# Editing a three-helix minibinder against a Pasteurellaceae UPF0102 protein

The binder covered a patch of the UPF0102 protein QJU93_02380, from Pasteurellaceae, made up of one face of a helix, an acidic loop running into a strand, and the end of the chain. All the structures were models, and every verdict on binding came from a calculation on the interface rather than from an experiment.

Target sequence: MRKQGTVFEDKARIFLEENGLELVATNQTFKCGELDLVMKQGSTTVFVEVRQRKNANFGSAVESIGYTKQKKWLAAANLWLAQQGLSLDNADCRFDVVAFEGQNDPIWIQNFLD

Starting binder sequence: DRERYARIKARAAEILAEIGDLIDDETRARMREYARRLSDGPTEEGLFRFVVFLRRARVRALRAQ

Here is the predicted structure of the unmutated complex.
């Protein structure tokens, strides 16, 4: 089943690759949550959440990332890191957002959870 | 609930005790901002974000040694 987010995830990936990041994995799904994109910048693993807003009346795409989603995002990242023999407590990683709002270039927020 | 809040606060205190002398000026400023926000009105989300920030700051501080 095709989802609109998959199209924007491809756009986000391409945008990030143009900015020097390398793709590691996509659409990692766990019982506790999901990871849209896993990228790498040098030795740093970059977990990327891709968001979109259908029109200007819906507010910011970034504002839609609430507490529950943030918890699920961290939980999924920790499980993914565990597959690499790592954890959030020892891995060199960060959490970024790429948001698409209207016809503008994507908004890239690095270290969104800082 | 109260138990979840207490666990989050305890974890934050543990991390602060471990890395307090290892953090740079930018990180220290961020910690003061978090403390100020929590003092004004602690929320479960605010505490969660503070713990996440501290965990990342801890990793950076320890890797820089």
């Amino acid at each position: 089943m095709r989802k609109q987010g998959t199209v924007f995830e491809d756009k986000a990936r391409i945008f990030l690759e143009e900015n020097g990041l390398e793709l590691v994995a996509t659409n990692q799904t766990f019982k506790c949550g999901e990871l849209d994109l896993v990228m790498k910048q040098g030795s740093t693993t970059v977990f990327v959440e891709v968001r979109q807003r259908k029109n200007a009346n819906f507010g910011s795409a970034v504002e839609s990332i609430g507490y529950t989603k943030q918890k699920k995002w961290l939980a999924a990242a920790n499980l993914w890191l565990a597959q690499q023999g790592l954890s959030l407590d020892n891995a060199d990683c960060r959490f970024d957002v790429v948001a698409f709002e209207g016809q503008n270039d994507p908004i890239w927020i690095q270290n969104f959870l800082d | 609930d109260r138990e979840r809040y207490a666990r989050i606060k305890a974890r934050a205190a543990e991390i602060l005790a471990e890395i307090g002398d290892l953090i740079d000026d930018e990180t220290r400023a961020r910690m003061r901002e978090y403390a100020r926000r929590l003092s004004d009105g602690p929320t479960e989300e605010g505490l969660f974000r503070f713990v996440v920030f501290l965990r990342r700051a801890r990793v950076r501080a320890l890797r820089a040694q």

On the target, the helix presented Tyr67, Gln70, Lys71 and Leu74. The loop ran through Leu88, Asp89, Asn90, Ala91 and Asp92 to Cys93 in the strand, and the tail consisted of Phe112, Leu113 and Asp114. The binder laid its third helix across this surface. Each mutant was compared with the parent sequence, meaning the best design up to that point.

## Phe48 to Tyr

Changing Phe48 to Tyr in the binder's third helix was predicted to be strongly deleterious. The phenylalanine had nestled among the target's Tyr67, Gln70, Lys71 and Leu74, whereas the mutant could not be placed reliably. Tyrosine adds only a hydroxyl, so the site may have lacked either room or a hydrogen-bond partner for it.

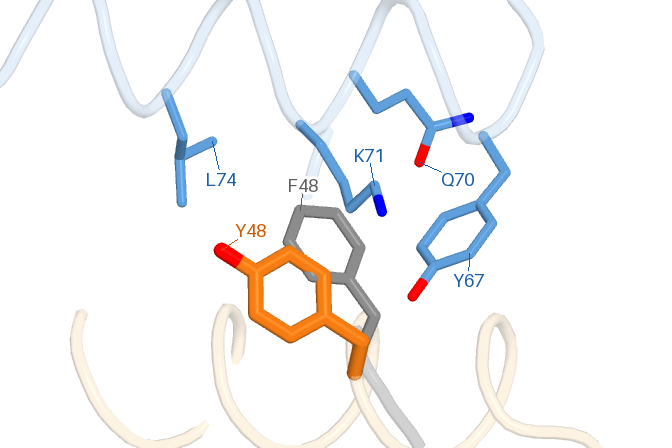
Phe48 to Tyr overlaid on the parent's pose, with the old side chain gray, the new one orange, and target Tyr67, Gln70, Lys71 and Leu74 blue. Here and below, any dashes link polar atoms that lie close in one sampled model; the text follows the consensus of the predictions, so the two can differ.

## Arg55 to Lys

Farther along that helix, Arg55 to Lys was predicted to be neutral. Both side chains formed a salt bridge with the target's Asp89, suggesting that a positive charge on a flexible arm was enough in this setting. The parent sequence kept its arginine.

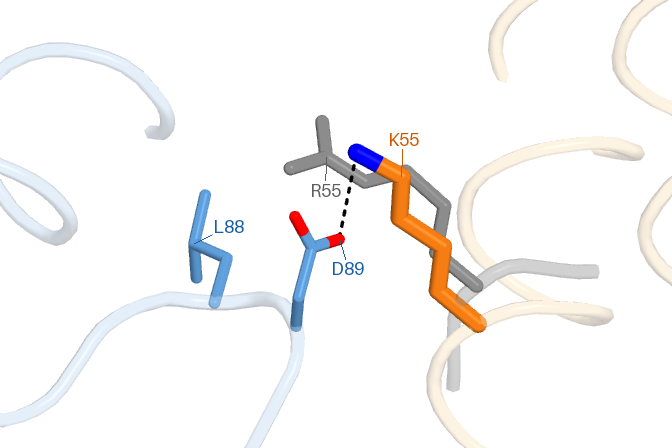
Arg55 to Lys, with target Leu88 and Asp89.

## Arg58 to His

Replacing Arg58 with His, also in the third helix, gave a far poorer predicted binder. Arginine had hydrogen-bonded to the backbone of the target's Asp89, and no dependable complex emerged without it. Histidine, shorter and mostly uncharged, probably served less well beside the acidic loop.

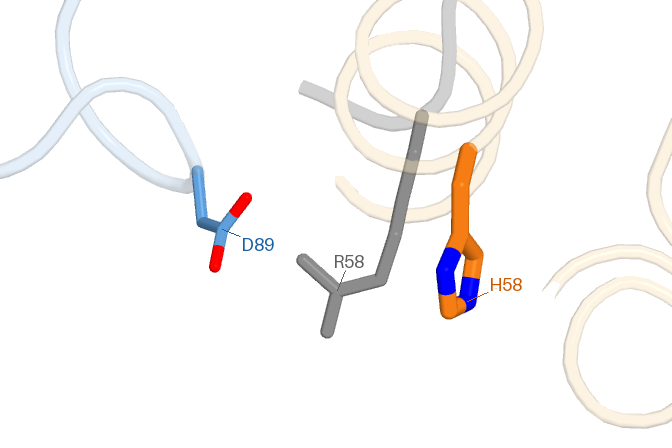
Arg58 to His, with target Asp89.

## Arg49 to His

Arg49 to His was predicted to be highly deleterious. From the third helix, arginine had donated a hydrogen bond to the backbone of the target's Phe112 while resting against Leu113. The mutant's placement was uncertain. A compact ring may be unable to replace a long side chain that offers both a nonpolar stem and a polar tip.

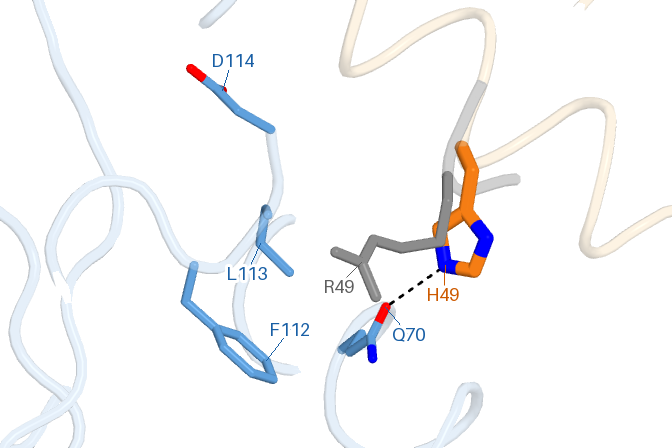
Arg49 to His, with target Gln70, Phe112, Leu113 and Asp114.

## Ile8 to Leu

In the first helix, Ile8 to Leu produced a better predicted binder and was carried forward. Isoleucine had made no consistent contact, and leucine only grazed the target's Tyr67. Meanwhile, the binder's Arg63 lost its salt bridge to the target's Asp92. These contacts did not explain the gain, although leucine's greater preference for helices might have contributed.

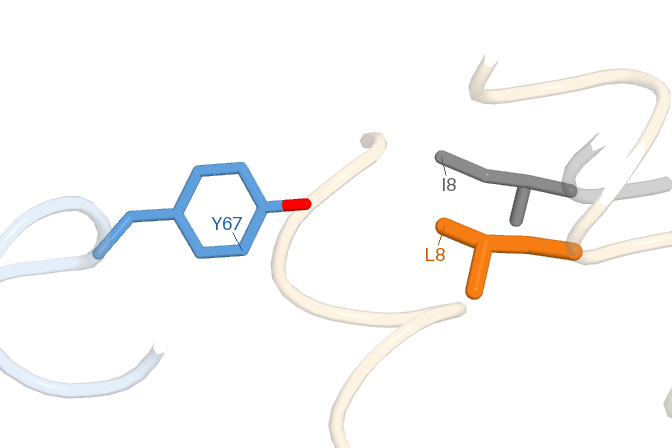
Ile8 to Leu, with target Tyr67.

## Arg4 to Glu

Reversing a first-helix charge, Arg4 to Glu, was predicted to be strongly beneficial, and the edit joined the parent sequence. Arginine had held its positive charge near that of the target's Lys71. Glutamate merely brushed the target's Tyr67, so the benefit most likely came from relieving repulsion. A residue can matter through its charge even when it hardly touches the other protein.

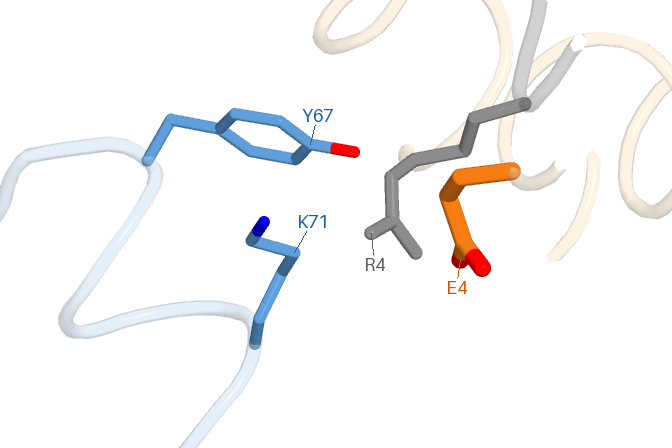
Arg4 to Glu, with target Tyr67 and Lys71.

## Leu8 to Ala and Glu44 to Asp

Together, Leu8 to Ala and Glu44 to Asp made a poorer predicted binder. Alanine gave up leucine's faint contact with the target's Tyr67. At the start of the third helix, aspartate still lay against that tyrosine but lacked the hydrogen bond glutamate had made to it. A new salt bridge from the binder's Glu4 to the target's Lys71 did not compensate. Either shortening, or both, could have been responsible.

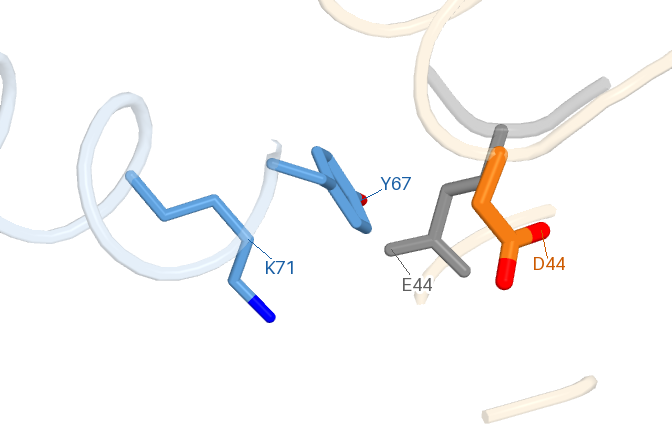
Glu44 to Asp, with target Tyr67 and Lys71.

## Arg11 to Asp and Val52 to Ile

The pairing of Arg11 to Asp in the first helix with Val52 to Ile in the third was predicted to be deleterious. Position 11 lost its salt bridge to the target's Asp89, and the binder's Arg58 switched from a backbone hydrogen bond to a salt bridge with that aspartate. Isoleucine kept valine's contact with the target's Leu74 and also reached Leu113. Reversing a charge near the acidic loop seemed the likelier cause, but neither edit was tested alone.

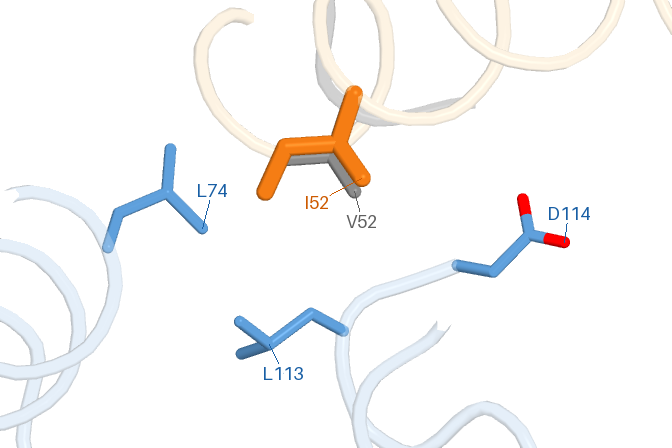
Val52 to Ile, with target Leu74, Leu113 and Asp114.

## Arg49 to Tyr

With Arg49 changed to Tyr, the mutant was a much poorer predicted binder. In the parent sequence, this arginine now hydrogen-bonded to the target's backbone at Phe112 and Leu113 and leaned on Leu113. The tyrosine mutant had no convincing binding mode, perhaps because a rigid ring with a hydroxyl could not follow the tail as arginine had.

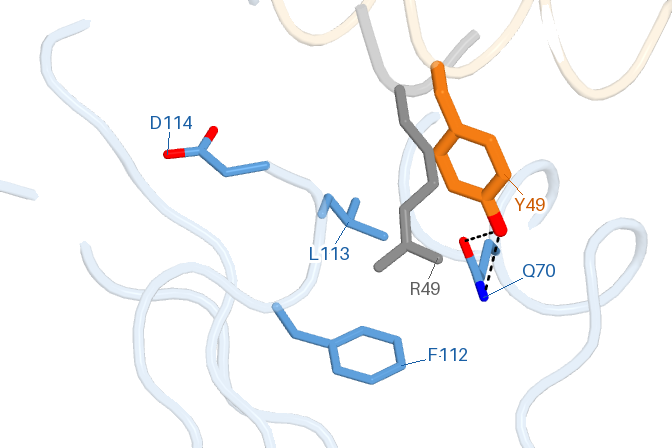
Arg49 to Tyr, with target Gln70, Phe112, Leu113 and Asp114.

## Arg49 to Trp and Arg56 to Leu

Combining Arg49 to Trp with Arg56 to Leu, both in the third helix, was predicted to be severely deleterious. The edits removed the arginine that held the target's Phe112 and Leu113, along with one that by now formed a salt bridge with its Asp114. No trustworthy complex resulted. The earlier mutants at position 49 suggested that tryptophan alone could account for this, leaving leucine's effect unknown.

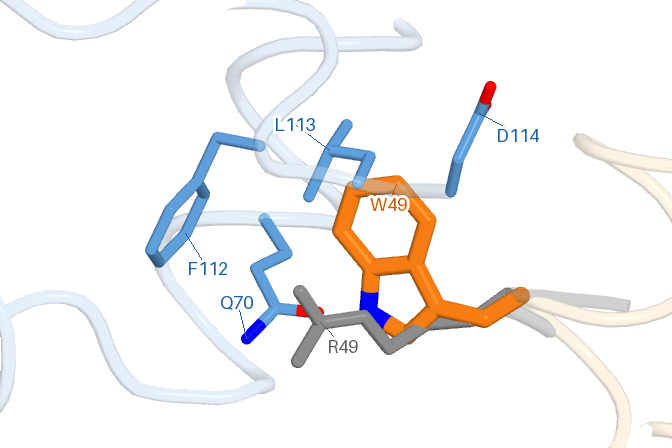
Arg49 to Trp overlaid on the parent's pose, with target Gln70, Phe112, Leu113 and Asp114.

## Glu45 to Asp

Shortening Glu45 to Asp, early in the third helix, yielded a far poorer predicted binder. Glutamate had lain against the target's Tyr67 and hydrogen-bonded to Gln70, while the mutant's position on the target was unresolved. Since the charge was unchanged, the missing methylene probably mattered through lost reach or aspartate's poorer fit in a helix.

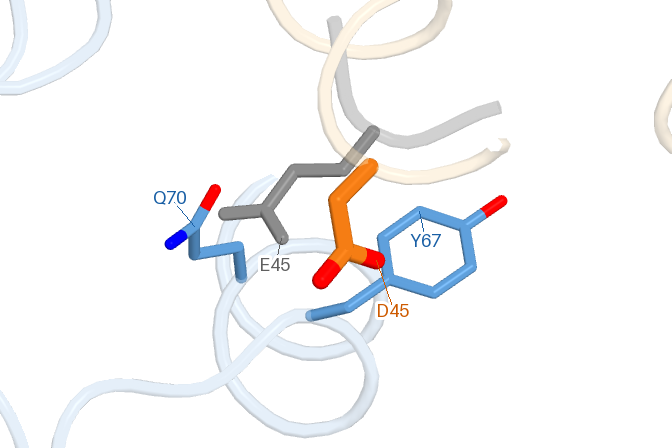
Glu45 to Asp, with target Tyr67 and Gln70.

## Arg30 to His and Arg56 to Ser

Arg30 to His in the second helix, made together with Arg56 to Ser, was predicted to be beneficial, and both edits entered the parent sequence. Histidine settled against the target's Asp114, which Arg30 had only skimmed. Serine gave up Arg56's salt bridge to Asp114 and lightly touched the target's Cys93. The binder's Tyr34 also lost its hydrogen bond to the Asp114 backbone.

Nearby, the binder's Arg55 left its salt bridge with the target's Asp89 and hydrogen-bonded to the backbone of Leu88, Ala91 and Cys93, as Arg56 had done in the starting design. The small serine may have made room for its neighbour, though the benefit could not be assigned to either edit alone.

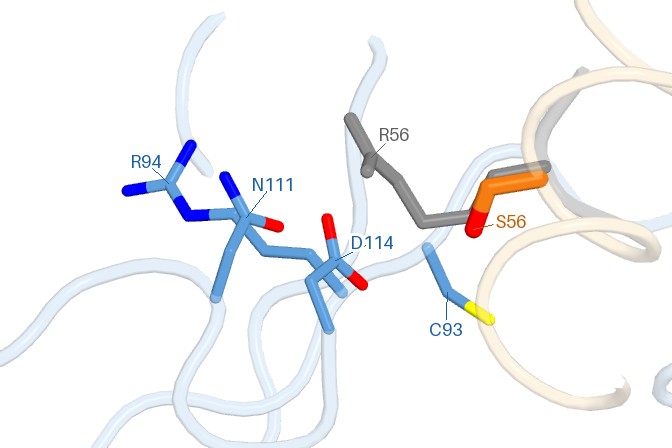
Arg56 to Ser, with target Cys93, Arg94, Asn111 and Asp114.

## Arg49 to Leu

Arg49 to Leu was predicted to be strongly deleterious. Arginine had still been bonded to the backbone of the target's Phe112 and in contact with Leu113, and the mutant could not be modelled securely on the target. Leucine offers nonpolar surface but no side-chain hydrogen bond. Taken with histidine, tyrosine and tryptophan, it suggested that the site depended on arginine's combination of length, charge and donor groups.

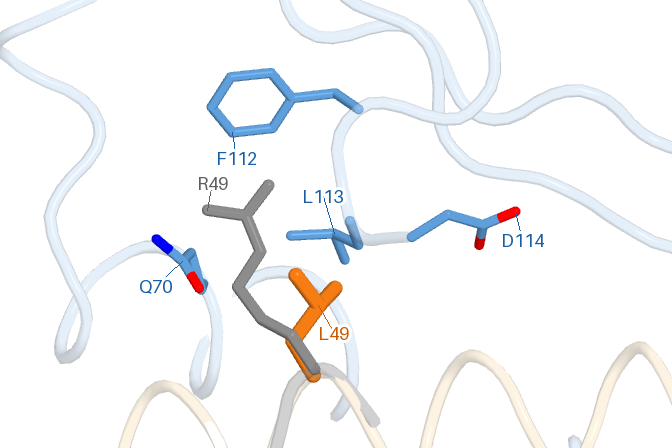
Arg49 to Leu overlaid on the parent's pose, with target Gln70, Phe112, Leu113 and Asp114.

## Arg58 to Asn

Exchanging Arg58 for Asn made a much poorer predicted binder. The parent sequence had used this arginine to reach the backbone of the target's Asp89, and the mutant found no well-defined placement. Asparagine, like histidine, can donate a hydrogen bond, so that ability seemed insufficient without arginine's reach or charge.

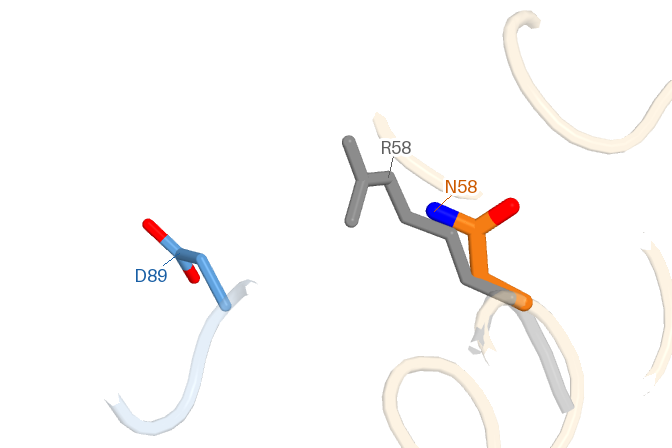
Arg58 to Asn overlaid on the parent's pose, with target Asp89.

## Val52 to Phe

Enlarging Val52 to Phe was predicted to be deleterious. The ring retained valine's contacts with the target's Leu74 and Leu113 and extended to Phe95. However, the binder's His30 and Phe53 came away from the target's Asp114, while its Tyr34 gained packing and a backbone hydrogen bond there. The extra bulk may have shifted the fit against the tail, costing more than the added nonpolar contact returned.

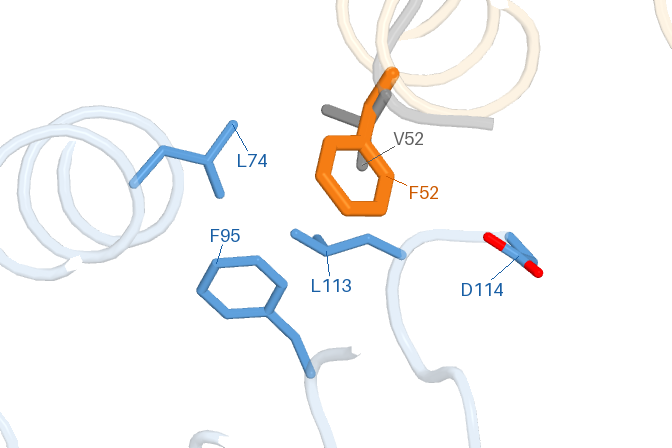
Val52 to Phe, with target Leu74, Phe95, Leu113 and Asp114.

## Glu45 to Tyr

The Glu45 to Tyr mutant was a poorer predicted binder. Like glutamate, tyrosine lay against the target's Tyr67 and Gln70 and hydrogen-bonded to Gln70. Elsewhere, the binder's Ser56 gained a hydrogen bond to the target's Asp114, but His30 lost its contact with that aspartate and Val59 parted from the target's Asn90. Preserved reach might explain why tyrosine cost less than aspartate had, with the remaining penalty perhaps due to bulk or lost charge.

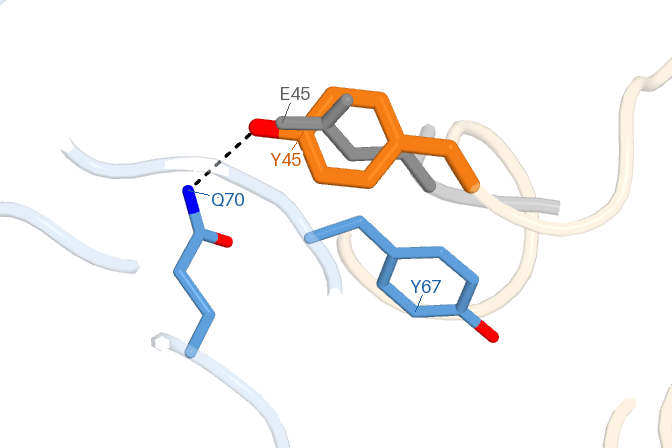
Glu45 to Tyr, with target Tyr67 and Gln70.

## Leu8 to Lys and Arg55 to Gly

Leu8 to Lys and Arg55 to Gly were jointly predicted to be highly deleterious. Leucine had only just met the target's Tyr67, whereas arginine had rested on Leu88 and bonded to the backbone of Leu88, Ala91 and Cys93. The mutant gave no reliable complex. Glycine removes that side chain and tends to loosen helices, while lysine may have restored repulsion from the target's Lys71. Their contributions could not be separated.

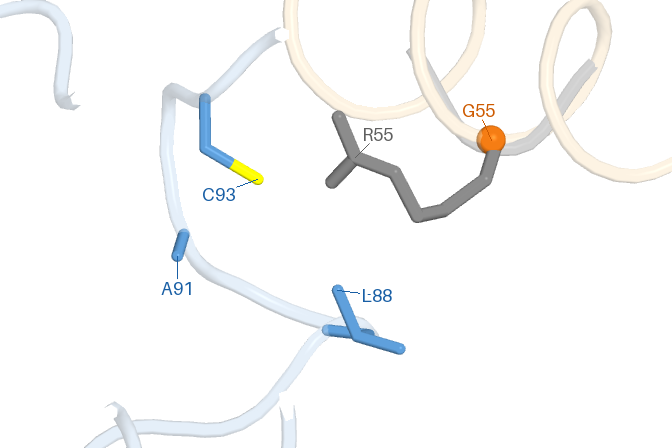
Arg55 to Gly overlaid on the parent's pose, with target Leu88, Ala91 and Cys93.

## Asp40 to Glu

In the second helix, Asp40 to Glu was predicted to be neutral and was not kept. Neither residue made a lasting contact with the target, consistent with little effect from a longer side chain of the same charge.

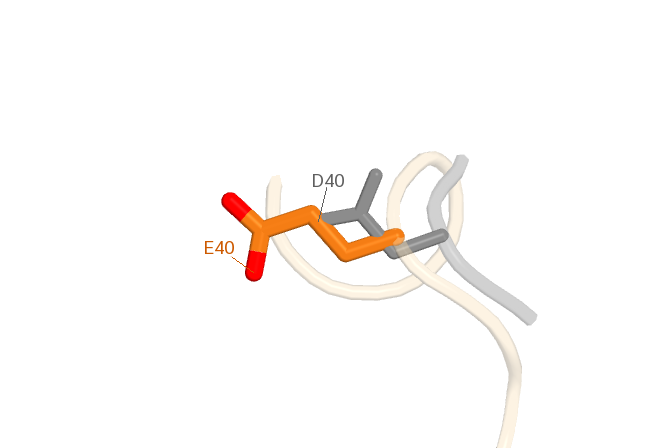
Asp40 to Glu, with no target residue near enough to draw.

## The final design

The best design overall carried Arg4 to Glu, Ile8 to Leu, Arg30 to His and Arg56 to Ser. It was a far better predicted binder than the starting design, and its interface was modelled with confidence.

Final binder sequence: DREEYARLKARAAEILAEIGDLIDDETRAHMREYARRLSDGPTEEGLFRFVVFLRSARVRALRAQ

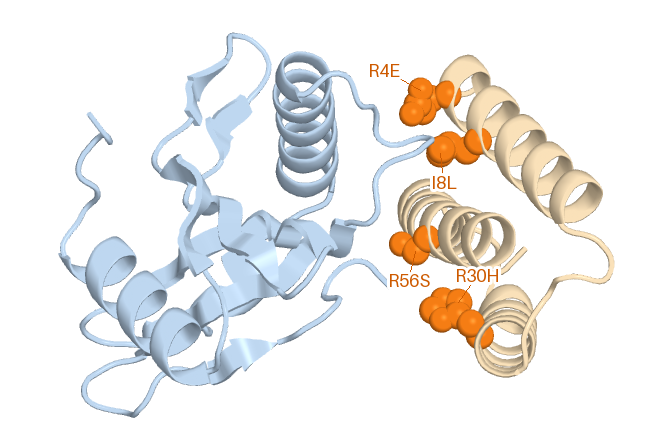
The final complex, with the target pale blue, the binder pale orange, and side chains that differ from the start as orange spheres.

## What this target wants from a binder

The predictions favored an interface carried by the binder's third helix. Against the target's helix, they preferred phenylalanine at binder position 48 and glutamate at 45, with a compact nonpolar residue at 52 meeting the target's Leu74 and Leu113. Along the tail and loop, they favored arginines at binder positions 49 and 58, both reaching the target's backbone. Position 55 suited a long, positive side chain, although lysine was tested only before arginine took up its backbone contacts there.

Around this core, the predictions favored glutamate over arginine at binder position 4, leucine at 8, and histidine at 30 together with serine at 56. Support for keeping the binder's Arg11 and Glu44 came only from paired edits. The models argued against positive charge near the target's Lys71, a bulky ring at binder position 52, and replacing the arginines at 49 and 58. Even seemingly conservative edits in the core, an added hydroxyl at 48 or a missing methylene at 45, carried large predicted penalties.